# Fitting a minibinder to a Nocardia AMP-binding enzyme

This site on an AMP-binding enzyme from Nocardia poses a problem of mixed chemistry. Its helices expose tryptophan, tyrosine, leucine and valine among acidic side chains and arginines. A binder has to cover greasy surface without stranding those charges away from water.

Target sequence: MSTETIAPAVPTRTGALASVTHFDPAAIAVSTPDGDLTYGELDSWSNRLARVLLDNGAGPGTTVAMAVEPTIESAVTRWAIAKSGATPVLAASGPAAVESAALGVTTYARRGELTDAIGWLVLDDRSMLVRYLTGSDAPITDAEREPMRRAS

Starting minibinder, 94 residues: MKMTRRDRRRIMRKVKRRARRYLAAAERAGLPKGDDPHDYFPGRSFFLFFAAIVALVKKHQPADVDHEDFVEFMAEVIDAIFELAAERLRARRQ

All structures and binding outcomes here are computed predictions, with nothing measured in an experiment. Each round changes the reference, the best design so far, and its changes carry forward only if the result ranks higher. Changes are always in the binder, and target residues are marked as such.

## Round 1: H38->F and F46->Y

Loop residue H38 touches target Y108 and D124, while F46, in helix 2, rests against target L123, D124, L129 and Y132. What does exchanging these rings do?

Prediction: Modelled binding is essentially unchanged. Y46 hydrogen-bonds to the backbone of target L123, but F38 loses target Y108 and binder R44 loses its salt bridge to target D34. Gains and losses may cancel.

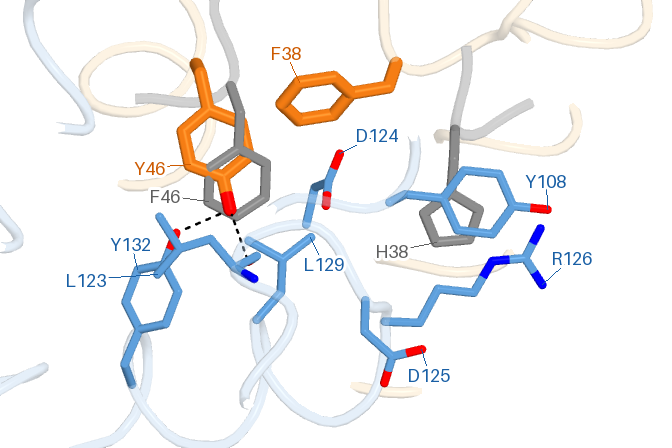
F46->Y and H38->F near target Y108, L123 and D124, with old side chains gray, new ones orange and target residues blue. In every panel, a dashed line is a polar contact in that particular model; the description keeps to bonds found in a majority of the models.

## Round 2: L48->N and I78->M

L48, in helix 2, only grazes target D36. I78, in helix 3, lies against target R126, L129 and V130. How do an amide and a flexible methionine fare?

Prediction: The design ranks lower. Its placement on the target is too uncertain to read contacts from, so neither change can be singled out.

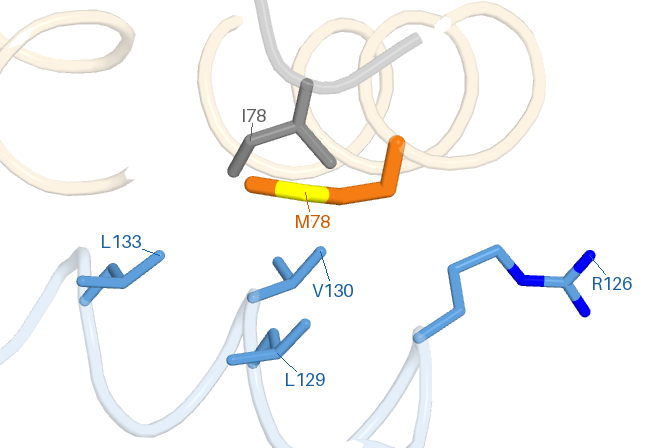
I78->M beside target R126, L129 and V130.

## Round 3: F50->T and F82->A

F50, in helix 2, touches target L129, and F82, in helix 3, leans on target R126. Can smaller side chains take their places?

Prediction: Computed binding is sharply reduced. No reliable bound arrangement emerges. Removing both rings probably costs substantial buried surface, though their separate shares are unknown.

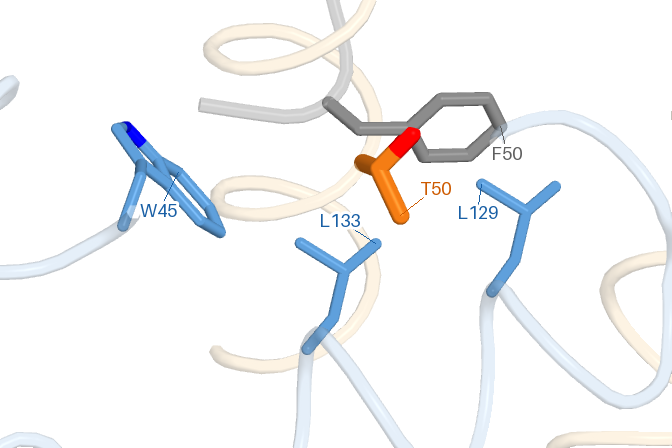
F50->T near target W45, L129 and L133.

## Round 4: L31->T and H67->D

Loop residue L31 has no lasting target contact, and H67, in helix 3, just brushes target T134. Does their chemistry matter?

Prediction: The pair is computed to be about neutral. Neither new residue engages the target steadily, as suits positions outside the main interface.

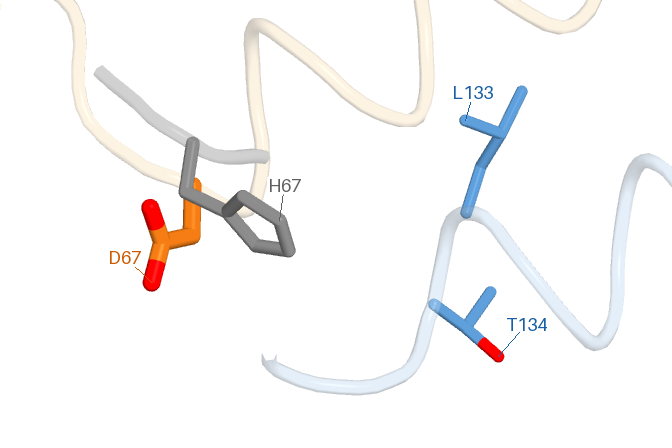
H67->D near target L133 and T134.

## Round 5: F46->S and A51->I

F46 covers target L123, D124, L129 and Y132. Farther along helix 2, A51 touches target W45. What happens when one shrinks and the other grows?

Prediction: Modelled binding is improved, and this design becomes the reference. S46 makes no steady contact, I51 reaches target L133, and the backbone of binder G43 hydrogen-bonds to target E73. Moving hydrophobic bulk along the helix may seat it better, but the credit belongs to the pair.

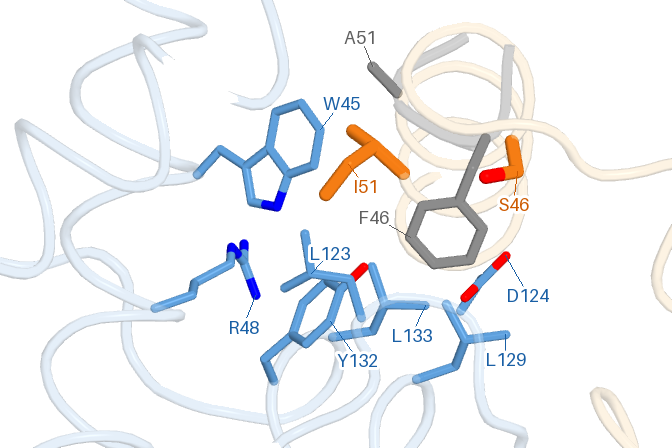
F46->S and A51->I with target W45, L129, Y132 and L133.

## Round 6: F47->Y, F70->V and F82->G

F47, in helix 2, meets target W45 and Y132. In helix 3, F70 touches target T134, and F82 touches target R126 and L129. What follows from replacing all three?

Prediction: The variant ranks far lower. Y47 keeps its neighbors, adds target L133 and hydrogen-bonds to the backbone of target W45, but V70 and G82 lose steady contact. Lost packing along helix 3 is a likely cause, and glycine may also loosen that helix.

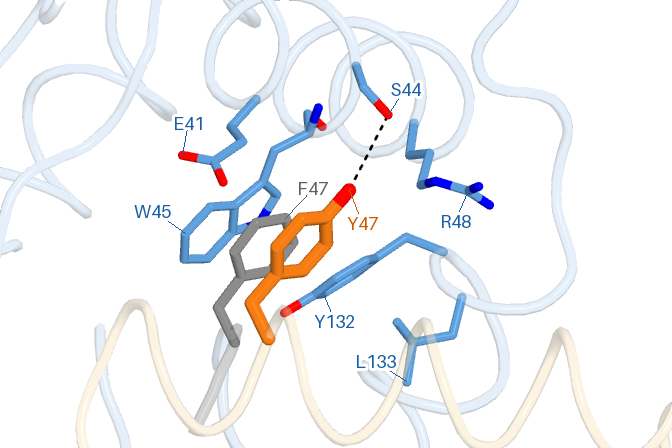
F47->Y among target W45, Y132 and L133.

## Round 7: R44->S and F50->I

Loop residue R44 lies along target D34 and I72, while F50 spans target L129 and L133. How does the interface respond to shorter replacements?

Prediction: These changes are expected to hurt. S44 hydrogen-bonds to target T71 and E73, but the binder shifts, and both I50 and binder I51 lose target L133. The new polar contacts apparently fail to repay the lost hydrophobic cover.

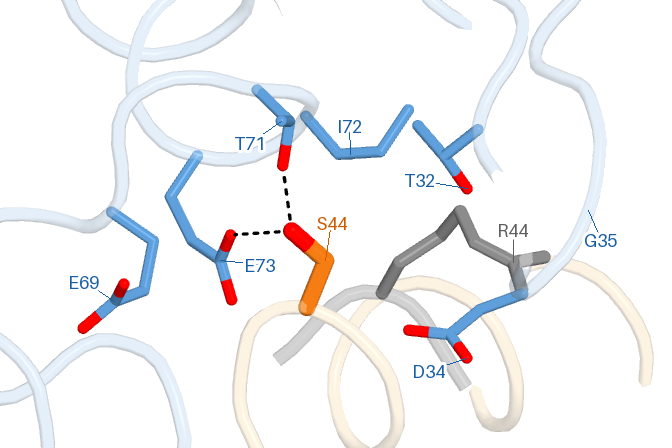
R44->S near target D34, T71, I72 and E73.

## Round 8: F50->S and V54->M

F50 and V54, a turn apart on helix 2, share target L133, with F50 also touching target L129. What do serine and methionine make of this patch?

Prediction: The combination is computed to be unfavorable. S50 retains only target L133, and M54 merely skims target R48 and L133. The leucine patch again seems less well covered.

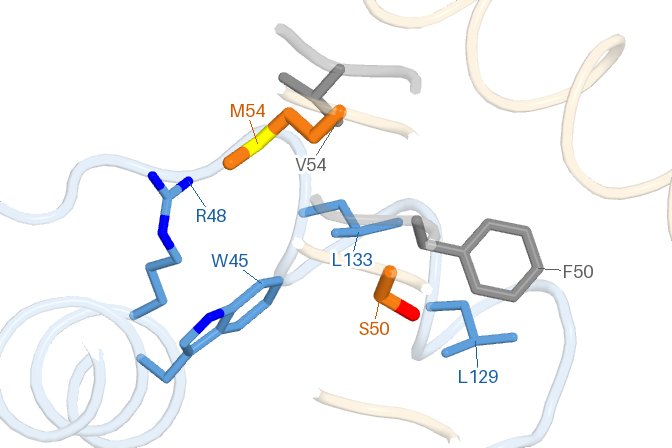
F50->S and V54->M beside target R48, L129 and L133.

## Round 9: G43->A and L48->I

Loop residue G43 hydrogen-bonds through its backbone to target E73, and L48 now touches target E41. Do an added methyl and a moved branch register?

Prediction: The design ranks about level with the reference, which stays. A43 trades the hydrogen bond for packing against target E73, T107 and D124, while I48 only brushes target D36 and I72. It looks like an even exchange.

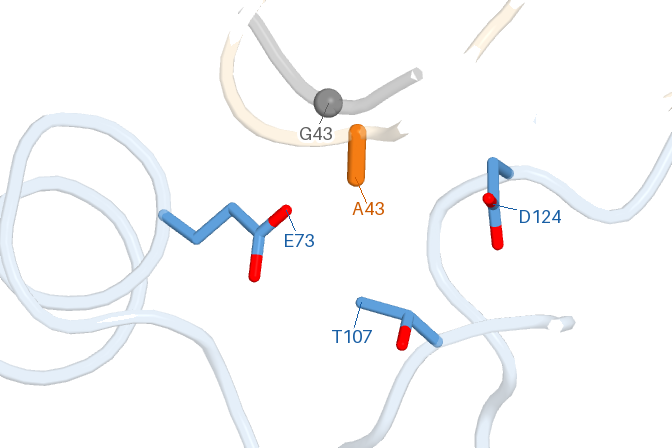
G43->A with target E73, T107 and D124.

## Round 10: F47->T and I51->V

F47 sits against target W45 and Y132, and I51 against target L133. How do smaller, branched residues compare?

Prediction: Expected binding is reduced. T47 touches target W45 and I72, and V51 touches target E41 and W45. Their withdrawal from target Y132 and L133 may explain the decline.

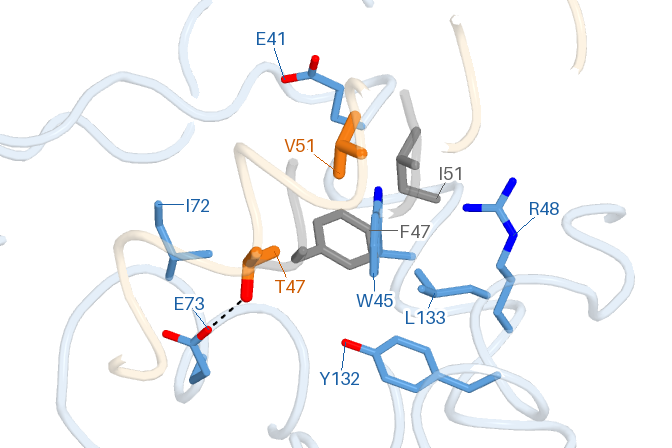
F47->T and I51->V near target W45, I72, Y132 and L133.

## Round 11: A55->D and I78->V

A55, in helix 2, has no steady partner, while I78 contacts target R126 and V130. What comes of adding a charge and trimming a carbon?

Prediction: Together they are computed to be favorable, and both enter the reference. V78 keeps the same partners, and D55 has no stable contact. Elsewhere, binder R44 moves from target D34 to target D36 and L37. These contacts do not clearly explain the gain.

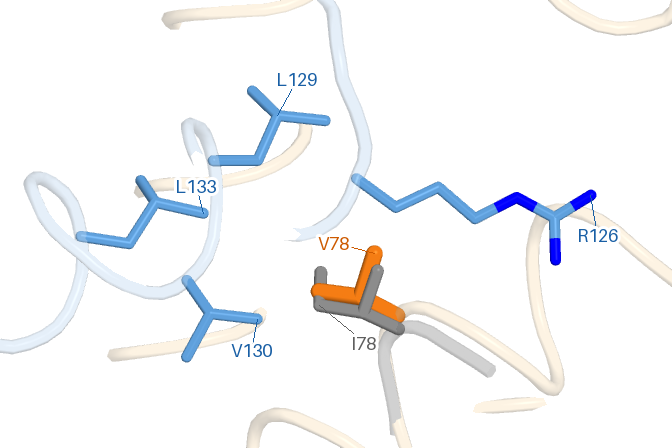
I78->V beside target R126 and V130.

## Round 12: F70->Y and E83->D

In helix 3, F70 rests on target T134, and E83 has no persistent contact. What do an extra hydroxyl and a shorter acid bring?

Prediction: This version ranks lower. Y70 stays on target T134 and D83 forms a salt bridge with target R126, but the binder shifts, bringing its K58 near target R48. That repulsion, with lost packing at binder R44 and L48, may outweigh the bridge.

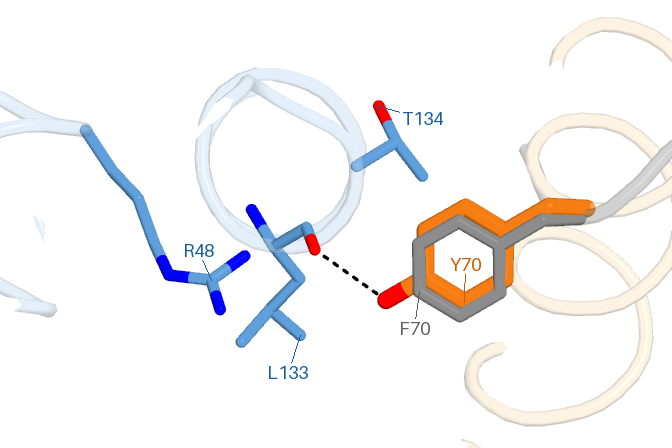
F70->Y near target L133 and T134, with the old binder overlaid on the new pose.

## Round 13: F47->I and F50->Y

F47 contacts target W45 and Y132, and F50 covers target L129 and L133. What if the first turns aliphatic and the second gains a hydroxyl?

Prediction: The pair is expected to hurt. In a shifted pose, I47 touches target W45, I72 and E73 but leaves target Y132, while Y50 adds target W45. Isoleucine's shape or the cost of burying a hydroxyl could be responsible.

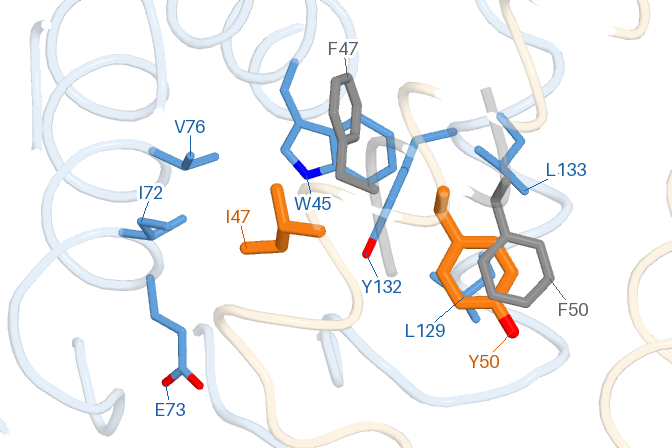
F47->I and F50->Y among target W45, I72, L129 and Y132.

## Round 14: L23->F, F47->L and F70->Y

L23, in helix 1, makes no steady target contact. F47 still meets target W45 and Y132, and F70 meets target T134. How does this trio fare?

Prediction: Computed binding is greatly improved, and all three changes join the reference. The binder repositions, with L47 nestled among target I72, E73, V76 and Y132 and its backbone hydrogen-bonded to target E73. Binder I51 picks up target W45, Y70 hydrogen-bonds to the backbone of target L133, and F23 has no steady contact.

Leucine branches farther from the backbone than isoleucine, which may suit this hollow. Still, no change is isolated, and Y70 also appears in the lower-ranking design of round 12.

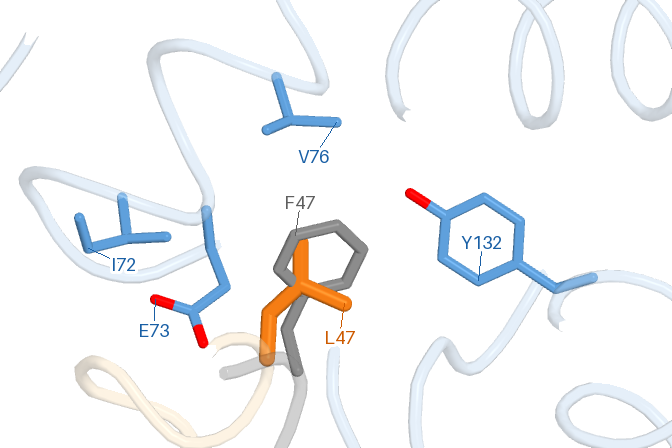
F47->L among target I72, E73, V76 and Y132, with the old binder overlaid on the new pose.

## Round 15: S46->F, L47->F and I51->G

The backbones of S46 and L47 hydrogen-bond to target E73, L47 fills the hollow by target V76, and I51 touches target W45. What do two rings and a glycine do here?

Prediction: The set is computed to be strongly unfavorable. Both phenylalanines pack widely, including against target W45 and L123, but their backbone bonds to target E73 are gone. G51 hardly reaches target W45, and binder V54 loses it. The rings may unseat helix 2, or glycine may destabilize it.

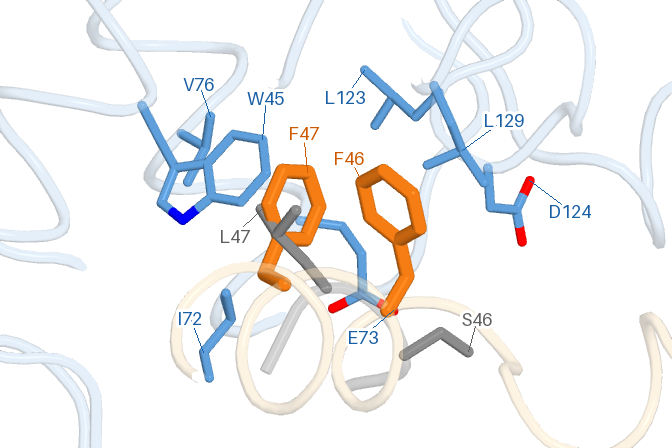
L47->F and S46->F near target W45, E73 and L123.

## The resulting design

The best design comes from round 14 and ranks far higher than the start, with a confidently predicted interface. It carries L23->F, F46->S, F47->L, A51->I, A55->D, F70->Y and I78->V.

Final sequence: MKMTRRDRRRIMRKVKRRARRYFAAAERAGLPKGDDPHDYFPGRSSLLFFIAIVDLVKKHQPADVDHEDYVEFMAEVVDAIFELAAERLRARRQ

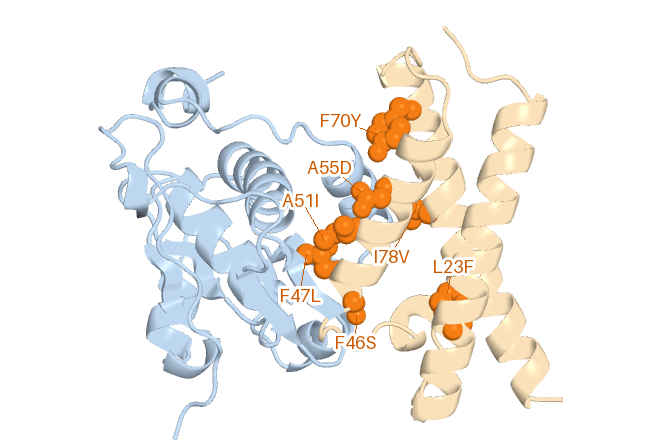
The final complex, with the target pale blue, the binder pale orange and side chains that differ from the start as orange spheres.

## What this target wants from a binder

The predictions favor two helices with well-fitted hydrophobic faces, although each preference is inferred from changes made in groups. On helix 2, they favor a small S46 beside L47, with both backbones bonded to target E73. Phenylalanine at 50 covers target L129 and L133, while aliphatic I51 and V54 cover target W45.

On helix 3, they favor a ring at 70 against target T134, and V78 and F82 against target R126 and L129. Polar contacts complete the interface: binder D79 pairs with target R126, and binder D36 hydrogen-bonds to target Y108.

The predictions argue against shrinking F50 or F82, placing glycine within these helices, or using tyrosine, threonine or isoleucine at 47. They also caution against giving up hydrophobic packing for an extra hydrogen bond or salt bridge, since designs making that trade repeatedly rank lower.